Design review of an antibody Fv against a Herbaspirillum DUF3297 family protein

The surface covered by this antibody Fv, on a DUF3297 family protein from Herbaspirillum, consisted mostly of loops rich in polar and charged residues, alongside a hydrophobic patch formed largely by strands. All structures and binding effects described here were computed, and none was measured.

Target sequence: MNDTAQRPSFPDRLSVDPRSPHYVAAVFEFDVGIKLNGKEFNNVGEYCISEGWIKIPAGRALDRKGNPMMTKLKGQVEPFYR

Starting design: VH: QVQLQESGPGLVKPSETLSLTCTVSGGSITEPGFYFGWIRQPPGKGLEWIGSIYYGGHKSYNPSLKSRVTISVDTSKNQFSLKMNSMTAADTAVYYCARLMEGPYPSGDDDDDDDRDYWGQGTLVTVSS VL: QSALTQPPSVSGAPGQRVAISCTGSSADIGYGGNVHWYQQLPRTAPKLLIYGNDNRPSGVPDRFSGSQSGTSASLVITGLQPEDEADYFCQSYYMFSRRTVFGTGTKVTVL

The two are predicted to dock like this:
């Protein structure tokens, strides 16, 4: 029953990638949403509140390792628990 | 090449626990860029997501079912399983296991099947006394 | 969790264009979207037709296309063929929260 667990504070920077140094597993035990300038985005891979950005895929482009290229969208970042 | 197959009982009594296992062959259940889920379909109706196992071992569940569902993984057998407590007639459905696309684009290494899903054939589970 | 809304049915003659809408709230689809589409032939498992709003997996004909805007998505079938008669489901996947929701399904009838 996850509704009895404490909801951790959102870190300043958070990634969905378990290999990232910005991955915090405890946050992902809960249903998390990300707003940028009041609009909720679906395919966010990473955010940073203090620097004011989210990373989303840059269309179909791939980097040199075959991963989706990511682009930063600047704005006011607000993570929240649903 | 990747194949999924559901196994488990086709008949469950009301209030009992459903237990299903999905066996994955031709691929690993620990691949990034995909997730493995349980989806059900009542006869003549639409698809309902039950829950999934994600790369790195994380699990997510349909909020409407979360209180009575547990998904587990046995990586040594390349299997993942579903337990659903307190079954009722409303839970009668075809139950599928599937390997599903995680993001809008695949990630990671070259793989011929990185832009494709795979589903089991489905197993009918009837809840009846 | 509510299902994404799709029309119950659409129909078209062979060669025509049909479009299937998929609508939800910002909590269901969100900006940017990550909407997948599945074709389900009778008595078979669903098969991925479109992923990530507008990408076709290998082997899917280019007469199938997807798009996404706001909290809605659309599947378009051009050059409708008799074998396209099937049920079609949209699915939204939230990458950050790992939440999945399917649409109510649309039956496509080829006249």
């Amino acid at each position: 029953m996850n509704d009895t667990a404490q909801r951790p504070s959102f870190p300043d920077r958070l990634s969905v990638d378990p290999r990232s140094p910005h991955y915090v597993a405890a946050v992902f035990e809960f249903d998390v949403g990300i707003k940028l300038n009041g609009k909720e985005f679906n395919n966010v891979g990473e955010y940073c509140i203090s620097e004011g950005w989210i990373k989303i895929p840059a269309g179909r482009a791939l980097d040199r390792k075959g991963n989706p290229m990511m682009t930063k969208l600047k704005g006011q970042v607000e993570p929240f628990y649903r | 090449q990747v194949q999924l197959q559901e196994s488990g009982p086709g008949l469950v009594k009301p209030s009992e626990t459903l237990s299903l296992t999905c066996t994955v062959s031709g691929g690993s259940i620990t691949e990034p860029g995909f997730y493995f889920g349980w989806i059900r379909q009542p006869p003549g109706k639409g698809l309902e997501w039950i829950g999934s196992i994600y790369y790195g071992g994380h699990k997510s569940y349909n909020p409407s079912l979360k209180s009575r569902v547990t998904i587990s993984v046995d990586t040594s057998k390349n299997q993942f399983s579903l337990k659903m407590n307190s079954m009722t007639a409303a839970d009668t459905a075809v139950y599928y296991c599937a390997r599903l696309m995680e993001g809008p684009y695949p990630s990671g290494d070259d793989d011929d099947d990185d832009d494709r899903d795979y589903w089991g054939q489905g197993t009918l589970v009837t809840v009846s006394s | 969790q509510s299902a994404l809304t799709q029309p119950p049915s659409v129909s078209g003659a062979p060669g025509q264009r049909v479009a299937i809408s998929c609508t939800g709230s910002s909590a269901d689809i969100g900006y940017g979207g990550n909407v997948h589409w599945y074709q389900q032939l009778p008595r078979t498992a669903p098969k991925l037709l479109i992923y990530g709003n507008d990408n076709r997996p290998s082997g899917v004909p280019d007469r199938f296309s997807g798009s996404q805007s706001g909290t809605s998505a659309s599947l378009v079938i051009t050059g409708l063929q008799p074998e396209d008669e099937a049920d079609y489901f949209c699915q939204s996947y939230y990458m950050f929260s790992r939440r999945t929701v399917f649409g109510t399904g649309t039956k496509v009838t080829v006249l």

Numbering is sequential along each chain. H: and L: mark the binder's heavy and light chains, and unprefixed residues belong to the target. Each step was made on, and compared with, the best design so far, called the template.

Step 1 changed Y to N at position L:93 and Y to K at position L:94. The backbone of L:Y93 had hydrogen-bonded to N42, and L:Y94 had rested against E40 and N42. Predicted affinity was essentially unchanged, so the template stayed. L:N93 only grazed N42, while L:K94 kept that contact but approached the like-charged R82. New backbone bonds from L:D28 to N42 and L:G32 to N43 may have compensated.

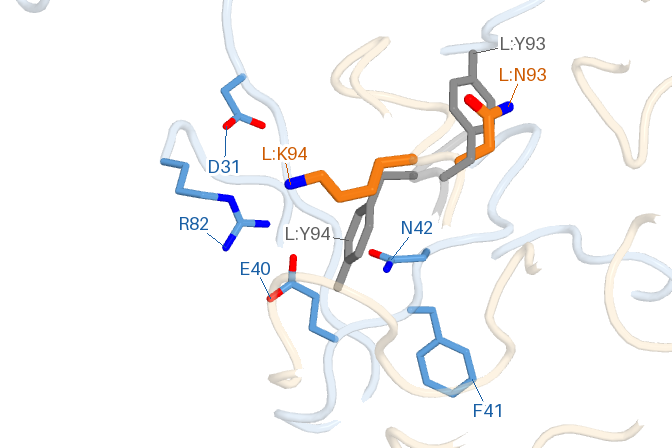
Y to N at L:93 and Y to K at L:94 near E40, N42 and R82, with old side chains gray, new ones orange and target residues blue. These views use one predicted model apiece and draw its polar contacts as dashes; only those that persist from model to model count as bonds in the text.

Step 2 changed Y to M at position H:105 and G to P at position L:32. The tyrosine had lain against P57, G59, R60 and P68, hydrogen-bonding to the backbone of G59 and R60; the glycine had just brushed N43. The pair came out behind in the prediction and was dropped. The complex could not be placed reliably, so whether losing the ring or stiffening CDR-L1 mattered remained unknown.

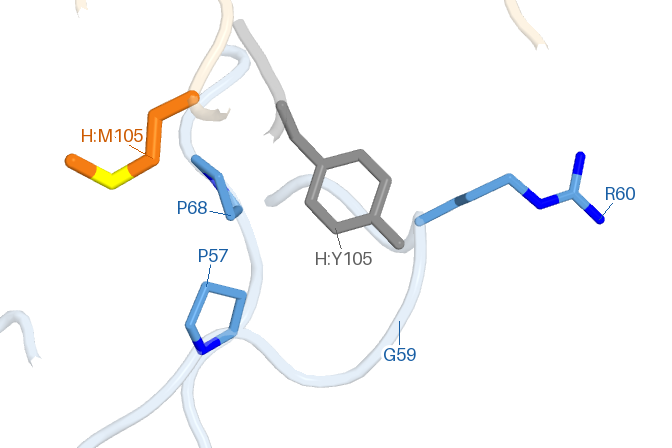
Y to M at H:105, with P57, G59, R60 and P68.

Step 3 changed P to I at position H:104, which had contacted N43 and P57, and D to N at position L:54, whose backbone had bonded to R60. The predicted effect was neutral, and neither change was kept. The isoleucine only skimmed P57 and G59, and the asparagine found no lasting partner, suggesting that the original contacts contributed little.

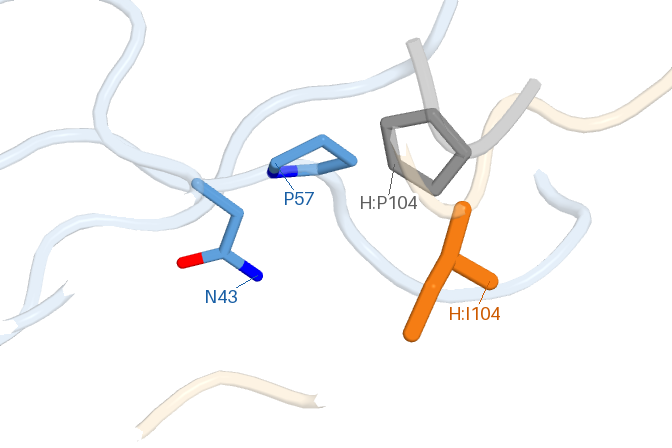
P to I at H:104, with N43 and P57.

Step 4 changed G to D at position H:108 and Y to P at position L:31. The glycine's backbone had bonded to N67. The tyrosine had lain against K39 and F41, with backbone-to-backbone bonds to E40 and N42. Predicted affinity decreased, and the template stood. The aspartate made no consistent contact, and the proline hardly reached N43. Proline offers neither an aromatic ring nor a backbone NH, a plausible cost here, though the aspartate may have contributed.

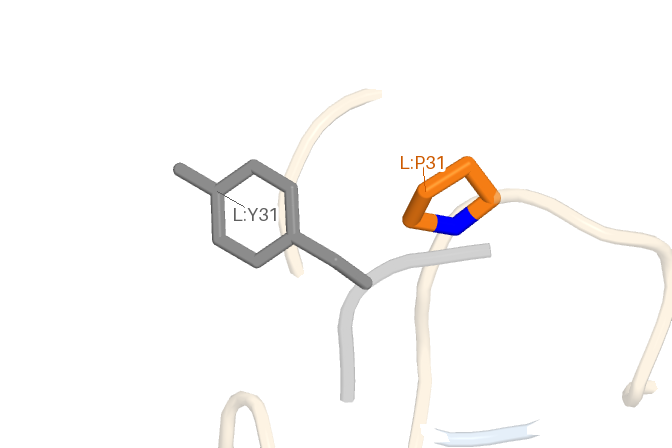
Y to P at L:31, with the old binder superimposed on the new pose and no target residue near enough to draw.

Step 5 changed Y to F at position L:94, against E40 and N42, and R to K at position L:99, which had formed a salt bridge with D31 near R82. The variant came out level in the prediction and was set aside. Phenylalanine preserved the packing, whereas lysine lost the salt bridge. Neither the hydroxyl nor that bridge seemed essential, although a new contact between H:H58 and E29 could have masked a loss.

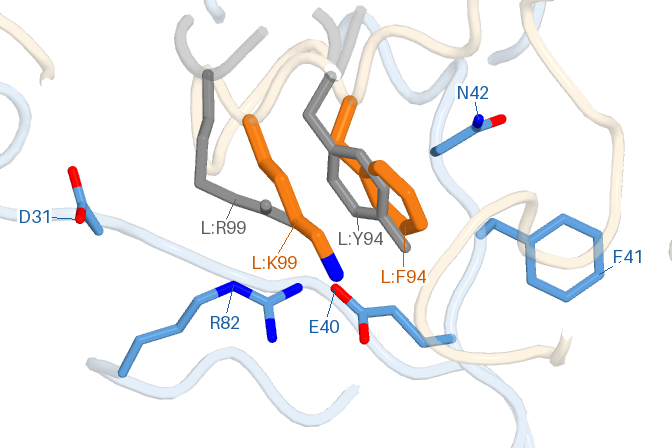
Y to F at L:94 and R to K at L:99, with D31, E40, N42 and R82.

Step 6 changed Y to F at position H:105, which had covered P57, G59, R60 and P68, and Y to N at position L:94, which had met E40 and N42. This design was predicted to bind far more tightly and became the template. L:N94 both touched and hydrogen-bonded to N42, and a short amide may suit this polar loop better than a ring or lysine. H:F105, however, only brushed P68. The contacts did not explain so large a gain, and neither change was tested alone.

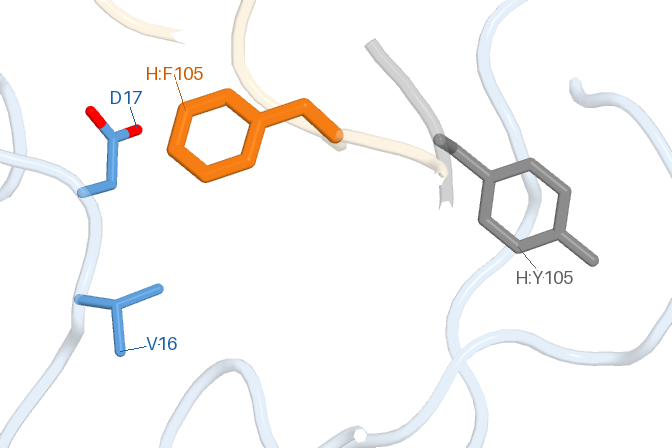
Y to F at H:105, with the old binder superimposed on the new pose and V16 and D17 drawn.

Step 7 changed P to R at position H:106, which had lacked a stable contact, and D to Y at position L:28, whose backbone had bonded to N42. The predicted effect was positive, and both changes entered the template. L:Y28 retained its bond. H:R106 lay against R60 and paired with it backbone to backbone, despite their like charges. Replacing proline frees a backbone NH, which may have allowed this pairing. Elsewhere, H:F105 reached L62, and H:Y55 exchanged its contact with P18 for a hydrogen bond to R19.

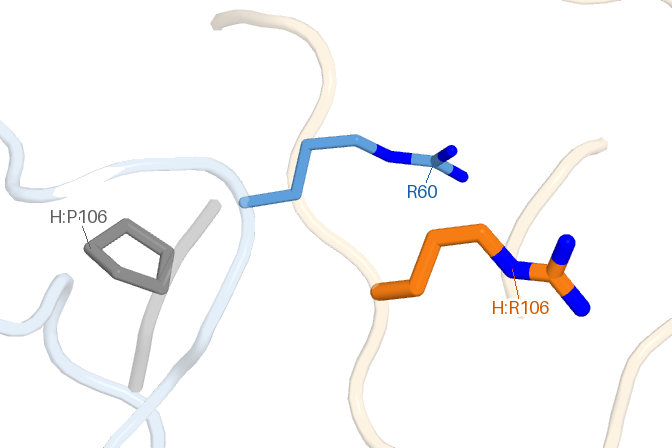
P to R at H:106 beside R60, with the old binder superimposed on the new pose.

Step 8 changed Y to L at position H:55 and R to L at position L:98. The tyrosine had touched and hydrogen-bonded to R19; the arginine had bonded to Y23 and the V16 backbone while resting on F28. Predicted affinity decreased sharply, and the pair was discarded. H:L55 still touched R19, but L:L98 lost steady contact, and the H:R106 backbone pairing with R60 disappeared. Leucine side chains cannot hydrogen-bond, which probably cost polar anchoring at one or both sites.

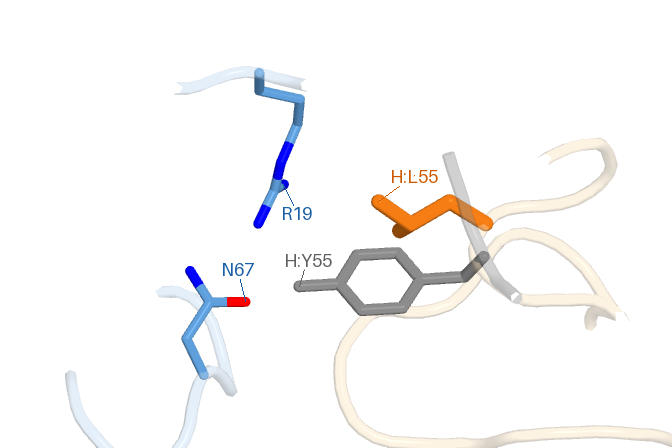
Y to L at H:55, with R19 and N67.

Step 9 changed Y to R at position H:55, the partner of R19, and A to P at position L:27, which had lightly touched E40, N42 and R82. The variant was predicted to bind more weakly and was not kept. The proline settled against E40, while the arginine brought positive charge close to R19. Repulsion in place of a hydrogen bond was the likelier cause.

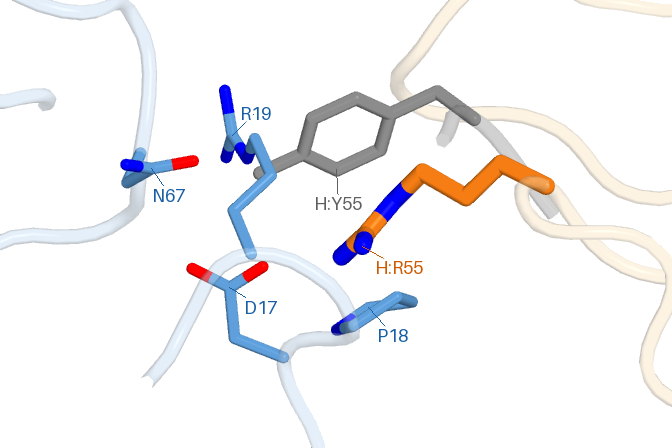
Y to R at H:55, with D17, P18, R19 and N67.

Step 10 changed R to P at position H:106, which had paired with R60, and Y to P at position L:31, which had lain on K39 and F41 and bonded to the N42 backbone. The predicted effect was strongly negative, leaving the template in place. Neither proline held a contact, and L:S26 lost a bond to E40. Disrupting backbone bonding to separate target loops at once may explain the size of the drop.

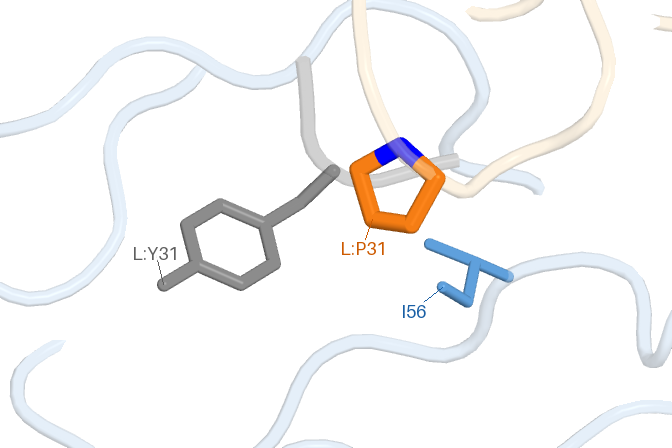
Y to P at L:31, with the old binder superimposed on the new pose and I56 drawn.

Step 11 changed G to D at position L:32 and G to S at position L:33. The first glycine had only grazed N42 and N43, and the second N42. Predicted affinity increased, and this became the template. L:D32 nestled against F41 and N42 and hydrogen-bonded to the backbone of N42 and N43, while L:S33 stayed peripheral. Backbone bonding to N42 shifted from L:Y28 and L:Y31 to L:F96. A short carboxylate is well suited to accepting bonds from backbone NH groups, so the aspartate was the likelier contributor.

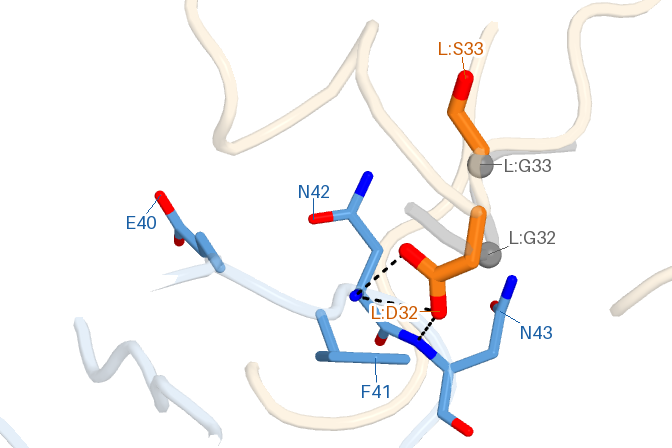
G to D at L:32 and G to S at L:33, with E40, F41, N42 and N43.

Step 12 changed D to G at position L:32, which had gripped F41, N42 and N43, and N to Y at position L:94, which had touched N42. The pair came out far behind in the prediction and was dropped. Glycine kept only a backbone bond to N43. The tyrosine touched N42 and bonded to E40 and R82, but these gains apparently could not replace what the short polar residues had provided.

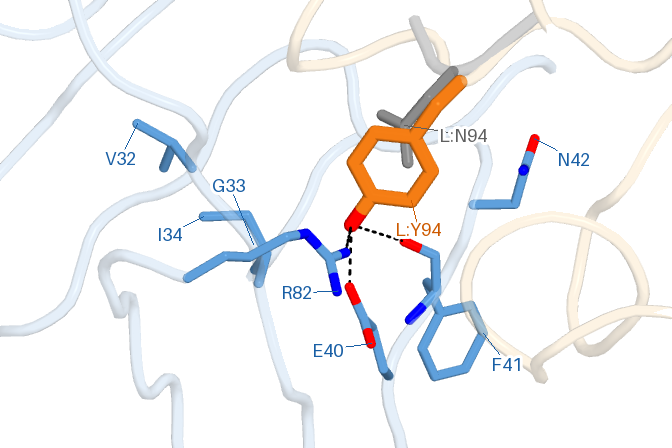
N to Y at L:94, with E40, F41, N42 and R82.

Step 13 changed R to P at position H:106, the partner of R60, and R to I at position L:98, which had touched V16 and bonded to its backbone. Predicted affinity decreased, so the template remained. The proline met L62 and the isoleucine V16 and F28, while H:F105 lost L62 and P68. Nonpolar contact seemed a poor substitute for hydrogen bonds, consistent with steps 8 and 10.

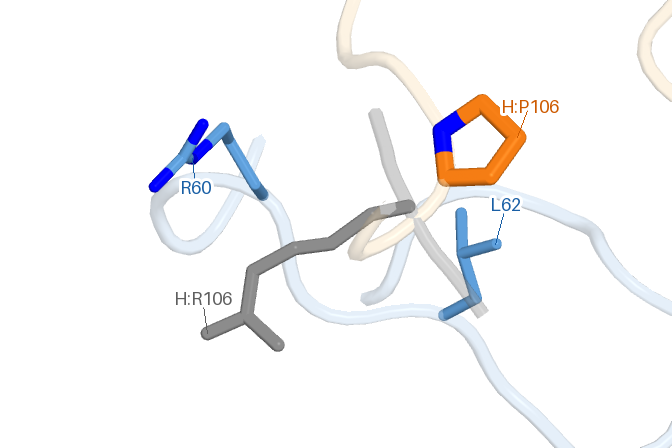
R to P at H:106, with R60 and L62.

Step 14 changed G to A at position H:56, which had skimmed P18, and S to R at position L:97, by then only lightly touching D31 and V32. This variant was predicted to bind much more weakly and was discarded. The alanine touched R19. The arginine formed a salt bridge with D31 but pressed against R82, and H:F105 lost P57, L62 and P68. Charge repulsion or the displaced heavy-chain loop may have outweighed the bridge.

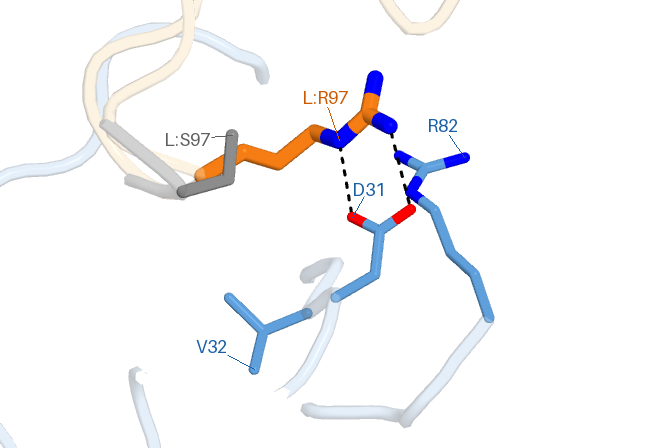
S to R at L:97, with D31, V32 and R82.

Step 15 changed D to G at position L:32, bonded to N42 and N43, and N to R at position L:94, in contact with N42. The predicted effect was strongly negative, and the template was retained. Glycine scarcely touched the loop, arginine bridged to D31 near R82, and L:F96 lost its backbone bond to N42. The large drop shared with step 12 pointed to L:D32, although L:N94 was also replaced both times.

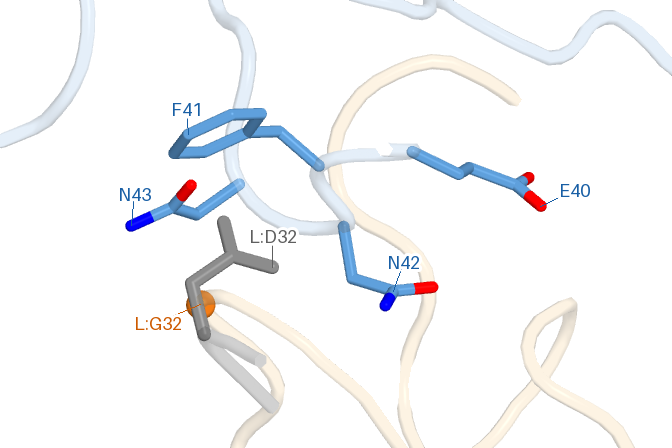
D to G at L:32, with E40, F41, N42 and N43.

The best design overall came from step 11 and was predicted to bind far more tightly than the start, with a confidently modelled interface. It carried H:F105, H:R106, L:Y28, L:D32, L:S33 and L:N94.

Final design: VH: QVQLQESGPGLVKPSETLSLTCTVSGGSITEPGFYFGWIRQPPGKGLEWIGSIYYGGHKSYNPSLKSRVTISVDTSKNQFSLKMNSMTAADTAVYYCARLMEGPFRSGDDDDDDDRDYWGQGTLVTVSS VL: QSALTQPPSVSGAPGQRVAISCTGSSAYIGYDSNVHWYQQLPRTAPKLLIYGNDNRPSGVPDRFSGSQSGTSASLVITGLQPEDEADYFCQSYNMFSRRTVFGTGTKVTVL

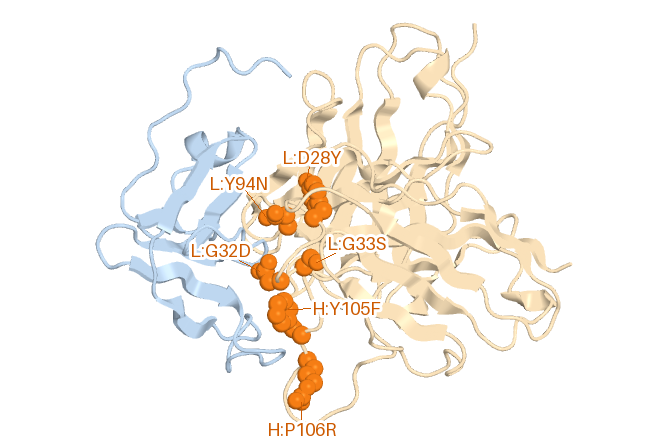
The final complex, with the target pale blue, the binder pale orange and side chains differing from the start as orange spheres.

The predictions favored short polar residues at L:32 and L:94 against the F41 to N43 loop, with tyrosine at L:31 over K39 and F41. Around R60, they favored phenylalanine at H:105, contacting P57, L62 and P68, and backbone pairing from arginine at H:106. L:F96 covered the hydrophobic patch of L14, V16, V32, I34, V44 and Y47, although it was never varied. Tyrosine at H:55 and arginine at L:98, the latter bonding to the V16 backbone, were preferred to the replacements tried.

Because changes came in pairs, these preferences remained inferences. The predictions weighed against proline at L:31, L:32 and H:106, aliphatic residues at H:55 and L:98, and added arginines near R19 or R82, even where they gained a salt bridge to D31.